# Reading a nanobody interface on a PRELI/MSF1 domain

The surface this nanobody covers has two parts: a strand near the target's N-terminus and the neighbouring face of a helix. The target is a PRELI/MSF1 domain-containing protein from a flowering plant. Structures and outcomes alike are computed, so every verdict on binding is a prediction.

Target sequence: MVRAYSQEHTYKHPWERVTSASWRKFADPENKRILSHILEVDTLNHKLDSISGRLYTTRAITIHAPGPWFLRKIIRQDICHCVESTVVDAQSRSMQLSTRNISLEKYIEVEEKIRYDPHPDNPKLWTVCKQETSIRIKPLSALASMAEKIEQKCVDKFQANSAKGREVMERMCKYLEAESRGISA

Starting nanobody: QVQLVESGGGLVQAGGSLRLSCAASGADFDELSMTWFRQAPGKEREFVAAVSKSGDTITYLPSVKGRFTISRDNAKNTVYLQMSSLKPEDTAVYYCGGGEEGLWLSASSYPYWGQGTQVTVSS

A model of the two together, with the target as the first chain:
């Protein structure tokens, strides 16, 4: 069984500011406090394709993700490793991120796709973020009889973490806006 | 106390459109995130769409994305679900829900609910 949802958010900030915020969000100490479930973020690869002008980035993300109490006999890991792949195309003003777990994959598959594009109603000043998240409990695992309940709890947790991510992004965008204007004051 | 009243349901042929409305009273509507769920006979309530109190964040069930649009009008204390390209599998009782925190996909996360409005899509 797969549980999935689509989410959209409007940032009232230009695409260039939002994409810069996405790069810098893990460096700020207050953001680390808000995103306390993210333990480590390591950039594994960062490549500019000089022909297309596209920027490709791969990050490894280590997440504190303890399972619910009823799964502790089956899943003893509190740490989840994920890989995030990013493509930025400054010419077309598009940024796409894909994240999925590379640990616990015999029990659960989580995939999250995010894209940032200029908002169609105000492409110079606003950015739309579109997120698609899917969660699948493996049908042959010991968890199959409880898959729907487990999937729902995971979705609720991802929704809560997505809200923290938006808070961090909005905070970074306001910081970058002030930085661009406050440098001369 | 918060009261939510849905309206706009009815019988429609496949491919048709309906607009559901949910009027809220007894609360500060500007502080509520609003949601639509649906329940087909013999099934559990299913999340359809939600909109944050600011209107800046919207969540959809993938099977309705592109066909359904959730919106809110804070001046009228009303949330809407514009449904188009309706299919027989959209047949259900549609419930309006509200809460003061977050956009949730679980019905148990919302404290306020309406009585529901029936939508029937004939083939």
């Amino acid at each position: 069984m797969v549980r999935a949802y689509s989410q959209e958010h409007t940032y009232k900030h230009p695409w260039e500011r939002v994409t810069s915020a996405s790069w810098r969000k893990f460096a700020d100490p207050e953001n680390k406090r808000i995103l306390s479930h993210i333990l480590e973020v390591d950039t594994l690869n960062h490549k500019l394709d000089s022909i297309s002008g596209r920027l490709y980035t791969t990050r490894a993300i280590t997440i504190h993700a303890p399972g619910p109490w009823f799964l502790r006999k089956i899943i003893r890991q509190d740490i989840c490793h994920c890989v995030e792949s990013t493509v930025v195309d400054a010419q077309s003003r598009s940024m796409q991120l894909s994240t999925r777990n590379i640990s616990l994959e015999k029990y659960i598959e989580v995939e999250e796709k995010i894209r940032y594009d200029p908002h169609p109603d105000n492409p110079k000043l606003w950015t739309v973020c579109k997120q698609e998240t899917s969660i699948r409990i493996k049908p042959l695992s010991a968890l199959a009889s409880m898959a729907e309940k487990i999937e729902q709890k995971c979705v609720d947790k991802f929704q809560a973490n997505s809200a923290k991510g938006r808070e961090v992004m909005e905070r970074m965008c306001k910081y970058l806006e002030a930085e661009s204007r406050g440098i001369s004051a | 106390q918060v009261q939510l009243v849905e309206s706009g349901g009815g019988l429609v042929q496949a491919g048709g459109s309906l607009r559901l409305s949910c009027a809220a009273s007894g609360a500060d509507f500007d502080e509520l995130s609003m949601t639509w769920f649906r329940q087909a006979p013999g099934k559990e309530r299913e999340f359809v769409a939600a909109v944050s109190k600011s209107g800046d964040t919207i969540t959809y069930l993938p099977s309705v994305k592109g066909r359904f649009t959730i919106s809110r009008d804070n001046a009228k204390n009303t949330v809407y679900l514009q449904m188009s390209s309706l299919k027989p599998e959209d047949t259900a009782v549609y419930y309006c829900g509200g809460g003061e925190e977050g956009l949730w996909l679980s019905a148990s996360s919302y404290p306020y609910w309406g009585q529901g409005t029936q939508v029937t899509v004939s083939s």

Numbering runs sequentially along each chain, without an antibody scheme. The binder's CDR2 and adjoining framework pair with the target's strand from Ser6 to Thr10, while CDR3 meets the helix around Asp156. Swapped residues are always the binder's, and the partners they touch are the target's. Each mutant is built on and compared with the current lead, initially the starting nanobody.

## 1. Position 105

Leu105 in CDR3 rests against the target's Tyr5, Val155 and Gln159. Is p.Leu105Ile favourable or unfavourable for binding?

Favourable, by prediction, and this mutant becomes the current lead. Isoleucine keeps all three partners and adds a backbone hydrogen bond to Gln159. Its branching may settle the loop in a better position.

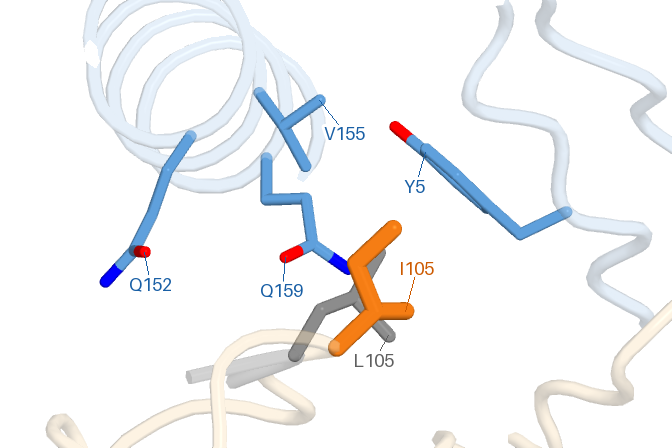
p.Leu105Ile beside Tyr5, Val155 and Gln159, with the old side chain gray, the new one orange and target residues blue. Here and below, any dashes link polar atoms that lie close in one sampled model; the text follows the consensus of the predictions, so the two can differ.

## 2. Position 59

Thr59 in CDR2 touches Tyr5 and hydrogen-bonds to Gln7. Is p.Thr59Leu likely to harm binding?

Yes, severely, and the lead stands. No reliable binding arrangement emerges. Leucine is larger and has no hydroxyl for Gln7, either of which could unsettle the strand pairing.

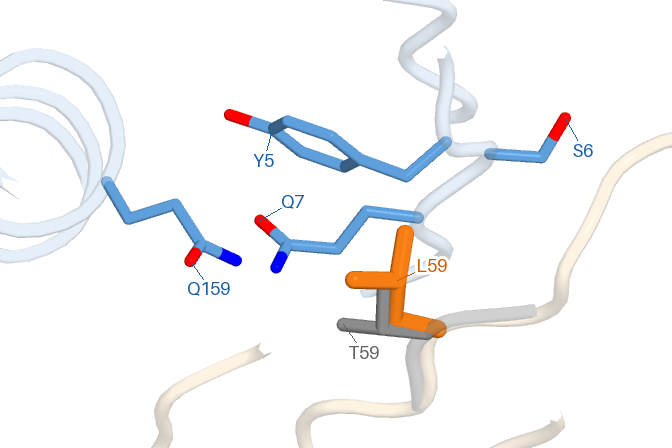
p.Thr59Leu, overlaid on the earlier pose, near the target's Tyr5 and Gln7.

## 3. Position 106

Ser106 touches Gln152 and hydrogen-bonds to Asp156. How does p.Ser106Asp change affinity?

It probably lowers it sharply, so serine stays. Both contacts disappear, and the new carboxylate sits near that of Asp156, making repulsion the likely cause.

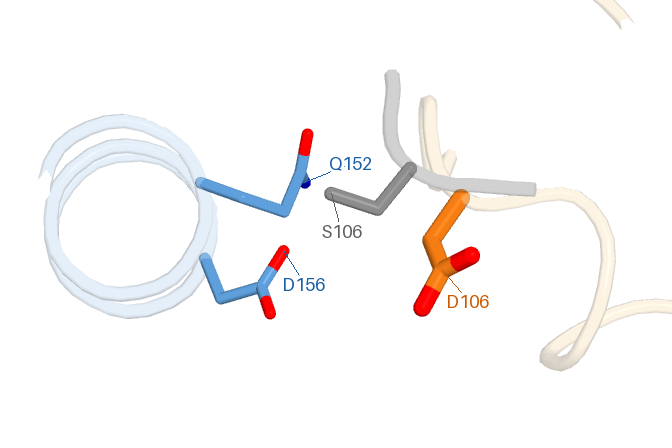
p.Ser106Asp beside the target's Gln152 and Asp156.

## 4. Positions 57, 58 and 106

Thr57 touches Gln7 and Arg166 and hydrogen-bonds to His9. Ile58 pairs backbones with Glu8, and Ser106 meets Gln152 and Asp156. How do p.Thr57Leu, p.Ile58Thr and p.Ser106Trp alter recognition of the target?

Predicted recognition worsens greatly, and none is kept. The binder cannot be placed with confidence. Lost hydroxyls or tryptophan's bulk could contribute, but the swaps cannot be judged separately.

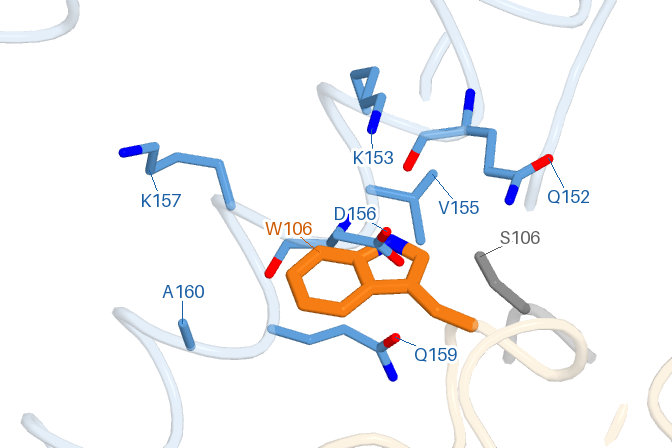
p.Ser106Trp, overlaid on the earlier pose, near the target's Gln152, Val155 and Asp156.

## 5. Positions 58, 104 and 105

Ile58 pairs with Glu8, Trp104 lies across Asp156, Gln159 and Ala160, and Ile105 contacts Tyr5, Val155 and Gln159. Are p.Ile58Thr, p.Trp104Ile and p.Ile105Pro favourable or unfavourable together?

Strongly unfavourable in the model, so the lead holds. Thr58 still pairs, but Ile104 reaches only Asp156, and Pro105 keeps the packing without the backbone hydrogen bond. Elsewhere, the binder's Thr57 gains packing against His9, while Ser106 leaves Gln152. Thinner coverage of the helix may be part of the cost.

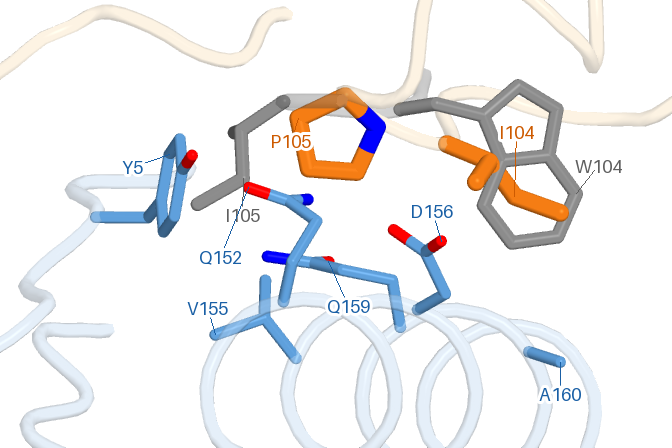
p.Ile105Pro and p.Trp104Ile with the target's Tyr5, Val155, Asp156, Gln159 and Ala160.

## 6. Positions 103, 108 and 109

Leu103 makes a backbone hydrogen bond to Gln159, Ser108 bonds to Gln152, and Ser109 grazes Asp156. Are p.Leu103Phe, p.Ser108Thr and p.Ser109Asp likely to be harmful?

Yes, very likely to a large degree, and all are dropped. None of the new residues holds a lasting contact. The binder's Trp104 also loses Asp156, and Ile105 its bond to Gln159, suggesting that the loop shifts.

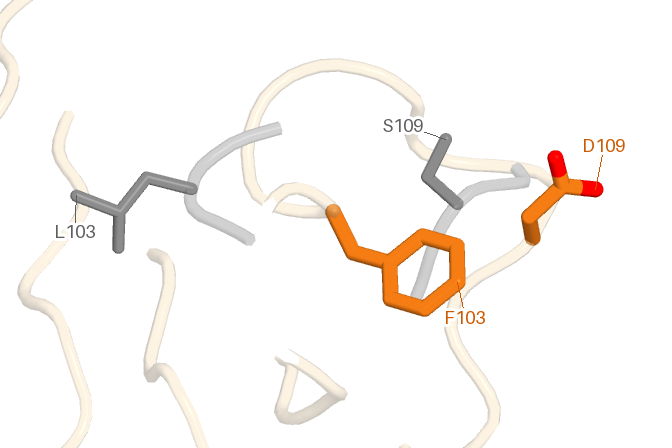
p.Leu103Phe and p.Ser109Asp, with the old binder overlaid on the new pose and no target residue near enough to draw.

## 7. Positions 56, 58 and 106

Asp56 bonds through its backbone to His9 and Thr10, Ile58 pairs with Glu8, and Ser106 meets Gln152 and Asp156. What do p.Asp56Gln, p.Ile58Leu and p.Ser106Met do to affinity?

They probably raise it, and all three enter the current lead. The strand bonds survive, and Gln56 adds one to the backbone of Thr10. Met106 spreads over Arg3, Glu151, Gln152 and Val155, while the binder's Ser109 gains a hydrogen bond to Asp156. Longer, flexible side chains plausibly reach more surface, though no single swap can take the credit.

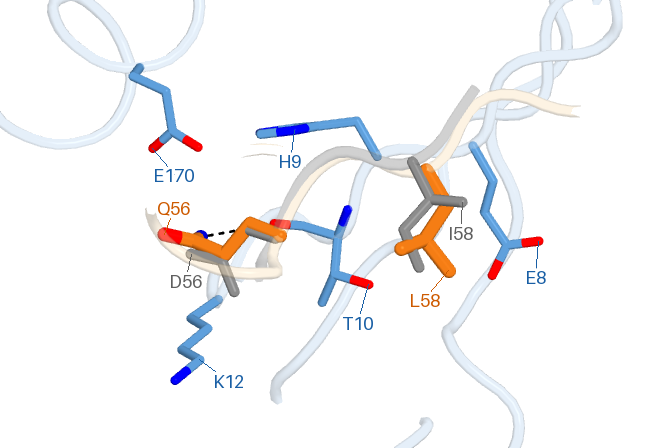
p.Asp56Gln and p.Ile58Leu along the target's Glu8, His9 and Thr10.

## 8. Positions 58, 104 and 106

Leu58 pairs with Glu8, Trp104 covers Asp156, Gln159 and Ala160, and Met106 holds its broad patch. What becomes of recognition with p.Leu58Thr, p.Trp104Ile and p.Met106Ser?

It is predicted to worsen greatly, leaving the lead unchanged. Thr58 still pairs, but Ile104 and Ser106 contact only Asp156. The binder's Ile105, Ser108 and Ser109 also lose their hydrogen bonds to the helix, so smaller side chains may leave CDR3 poorly supported.

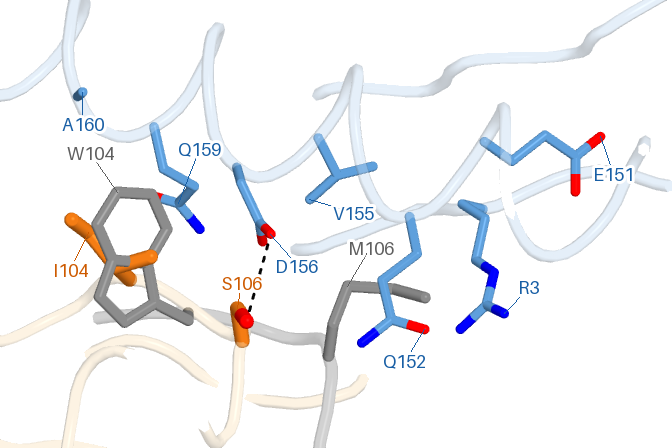
p.Met106Ser and p.Trp104Ile with the target's Arg3, Gln152, Asp156 and Gln159.

## 9. Positions 103, 105 and 106

Leu103 and Ile105 both make backbone bonds to Gln159, and Met106 reaches from Arg3 to Val155. Do p.Leu103Asn, p.Ile105Phe and p.Met106Ser favour or disfavour binding?

The prediction disfavours them, and they are set aside. Asn103 bonds to Asp156 and Phe105 keeps its packing, but both bonds to Gln159 go, and Ser106 has no stable partner. The binder's Trp104 loses Asp156 and Ala160, and Ser108 its bond to Gln152. The new contact apparently cannot repay these losses.

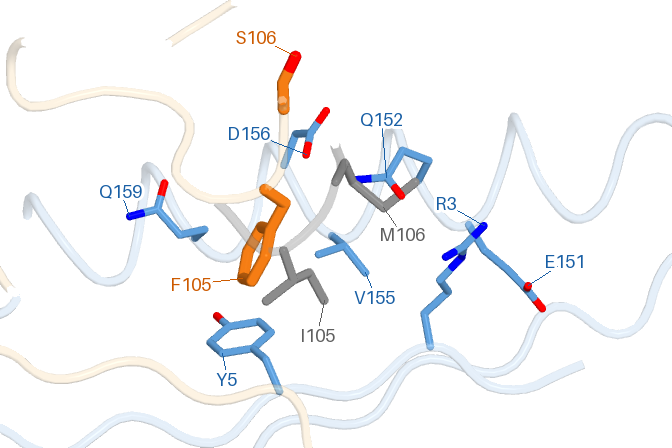
p.Ile105Phe and p.Met106Ser with the target's Arg3, Tyr5, Val155 and Gln159.

## 10. Positions 105, 108 and 109

Ile105, Ser108 and Ser109 hydrogen-bond to Gln159, Gln152 and Asp156, respectively. Are p.Ile105Leu, p.Ser108Thr and p.Ser109Gly likely to hurt?

Yes, they are likely harmful, and the lead remains. Leu105 still packs, but all three bonds vanish. The binder's Trp104 slips off Gln159 and Ala160, and Met106 off Val155. Those bonds may help position the larger side chains.

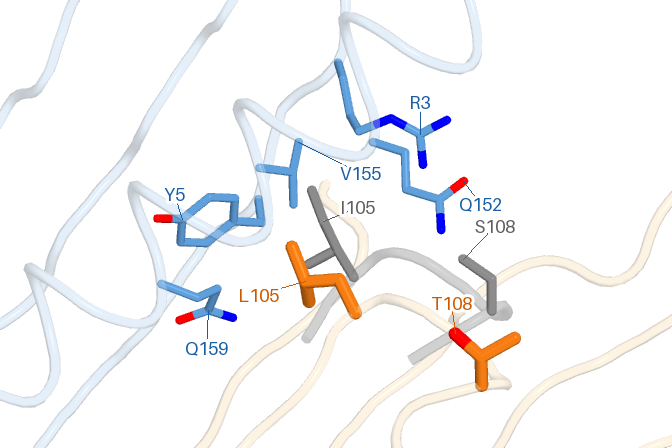
p.Ile105Leu and p.Ser108Thr beside the target's Tyr5, Gln152 and Gln159.

## 11. Positions 56, 104 and 106

Gln56 bonds to His9 and Thr10, while Trp104 and Met106 lie against the helix. How does affinity respond to p.Gln56Leu, p.Trp104Ala and p.Met106Ser?

It probably falls, so none carries forward. Leu56 keeps the backbone bonds but trades the side-chain bond to Thr10 for packing. Ala104 and Ser106 only brush the helix, and the binder's Ser108 and Ser109 lose their bonds. Reduced helix contact is a plausible explanation.

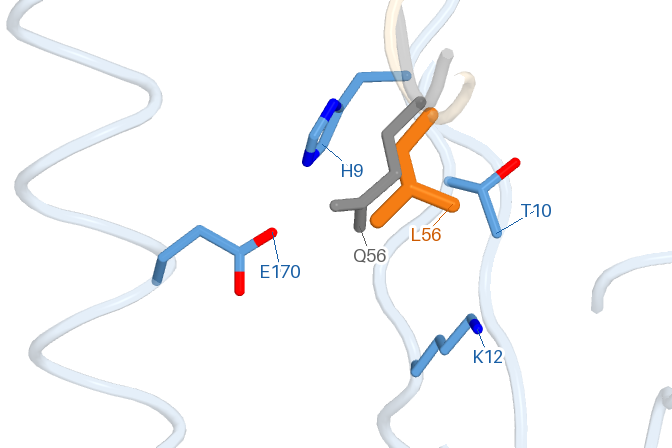
p.Gln56Leu near the target's His9, Thr10 and Lys12.

## 12. Position 58

Leu58 meets Glu8 backbone to backbone. How does p.Leu58Thr alone alter recognition?

Modelled recognition worsens greatly, and leucine stays. The bond to Glu8 persists, so the contacts do not explain the drop. Since earlier leads carry isoleucine here, threonine's polarity or smaller size is a likelier cause than its branching.

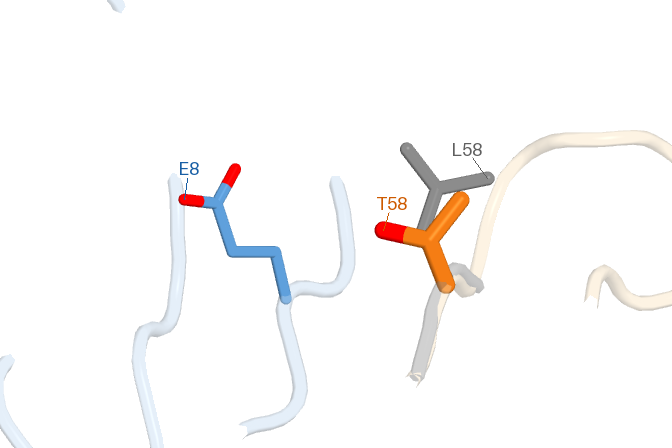
p.Leu58Thr opposite the target's Glu8.

## 13. Position 109

Ser109 hydrogen-bonds to Asp156. Is p.Ser109Tyr favourable or unfavourable?

Strongly unfavourable, by prediction, and it is dropped. Tyrosine both bonds to and presses against Asp156, but the binder's Met106 loses Val155. The rigid ring may displace the loop, although that small change hardly accounts for so large a penalty.

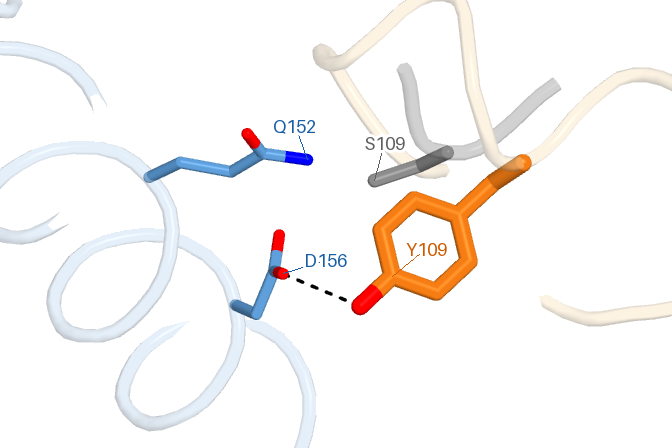
p.Ser109Tyr beside the target's Gln152 and Asp156.

## 14. Position 104

Trp104 covers Asp156, Gln159 and Ala160. Is p.Trp104Ile on its own likely to harm binding?

Yes, the expected harm is large, and tryptophan stays. Isoleucine only skims Gln7 and Gln159, and the binder's Ser109 loses its bond to Asp156. The broad indole seems to span the helix face as a smaller side chain cannot.

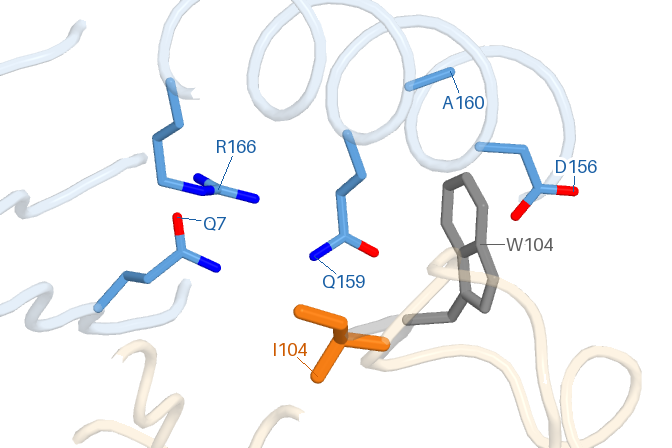
p.Trp104Ile with the target's Gln7, Asp156, Gln159 and Ala160.

## 15. Positions 54, 99 and 109

Ser54 and Gly99 have no regular target partner, while Ser109 bonds to Asp156. How do p.Ser54Asn, p.Gly99Ser and p.Ser109Lys change affinity?

They probably raise it, making this mutant the current lead. Asn54 and Ser99 still lack steady contacts, Lys109 leans on Asp156, and the binder's Leu103 loses its bond to Gln159. A positive charge may suit Asp156, but no salt bridge appears, and the other swaps could act through loop shape.

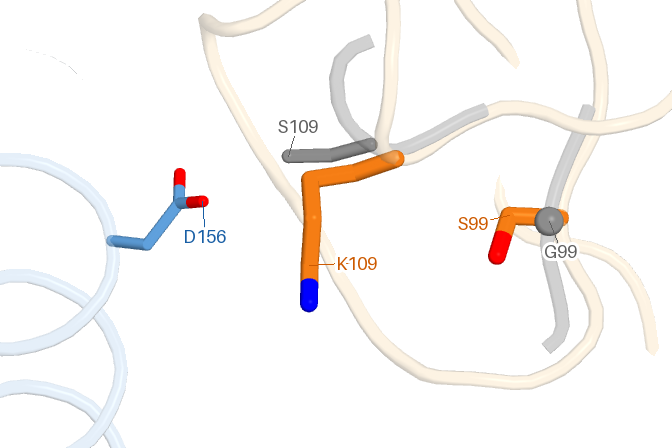
p.Ser109Lys and p.Gly99Ser, with the target's Asp156.

## 16. Positions 58, 103 and 109

Leu58 pairs with Glu8, Leu103 grazes Gln7 and Gln159, and Lys109 touches Asp156. What do p.Leu58Phe, p.Leu103Tyr and p.Lys109Arg do to recognition?

Predicted recognition worsens greatly, and the lead holds. Yet Phe58 still pairs, Tyr103 bonds to Gln7 and Arg166, and Arg109 forms a salt bridge with Asp156. These contacts leave the result unexplained.

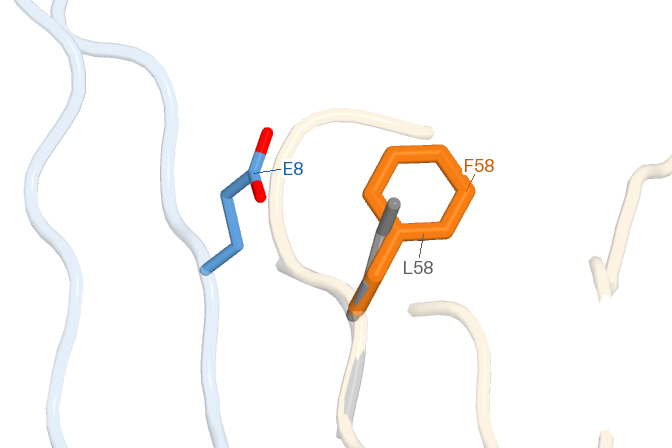
p.Leu58Phe opposite the target's Glu8.

## 17. Position 109

Lys109 rests against Asp156. Is p.Lys109Leu favourable or unfavourable?

Unfavourable in the model, so lysine stays. Leucine still touches Asp156, but the binder's Trp104 no longer does. A purely nonpolar side chain is probably a poorer neighbour for this carboxylate.

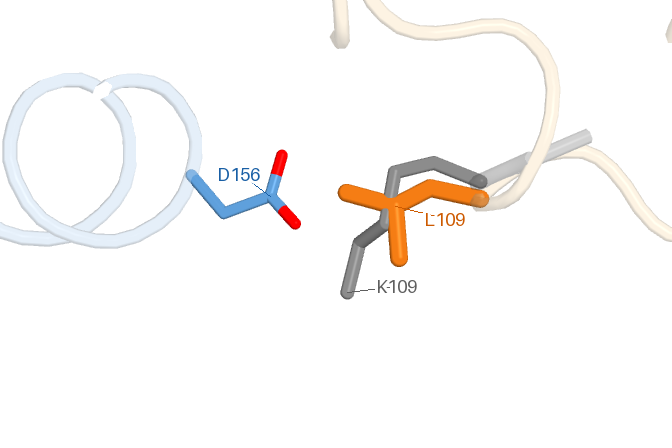
p.Lys109Leu beside the target's Asp156.

## What this target wants

The best design is mutant 15, with a confidently modelled interface and predicted binding far better than the start. It carries p.Ser54Asn, p.Asp56Gln, p.Ile58Leu, p.Gly99Ser, p.Leu105Ile, p.Ser106Met and p.Ser109Lys.

Final nanobody: QVQLVESGGGLVQAGGSLRLSCAASGADFDELSMTWFRQAPGKEREFVAAVSKNGQTLTYLPSVKGRFTISRDNAKNTVYLQMSSLKPEDTAVYYCGGSEEGLWIMASKYPYWGQGTQVTVSS

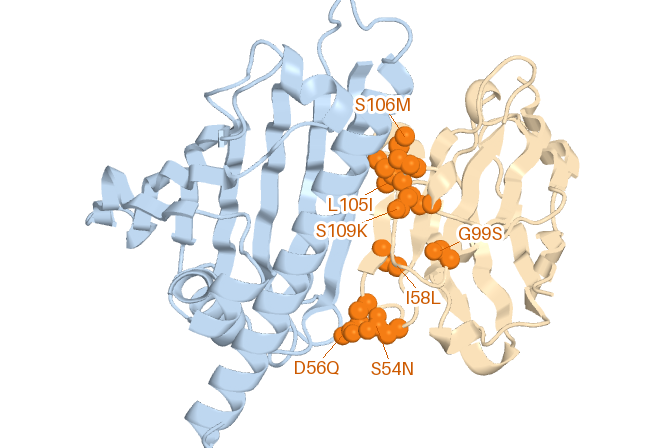
The final complex, with the target pale blue, the binder pale orange and side chains changed from the start as orange spheres.

Along the target's strand, the predictions favour backbone pairing through binder positions 56, 58 and 60, with leucine or isoleucine at 58 and threonine at 59 to bond with Gln7. The binder's Gln56 and Thr57 add polar contacts, and its Lys65 forms a salt bridge with the target's Glu132, though none is tested alone.

On the helix, they favour the binder's broad Trp104 and branched Ile105. Flexible Met106, small polar Ser108 and positive Lys109 complete the preferred loop, with support mostly from combined swaps.

The predictions argue against aspartate at 106 beside the target's Asp156, threonine at 58, leucine at 59, a smaller side chain at 104, and tyrosine or leucine at 109. Added contacts alone do not ensure better predicted binding.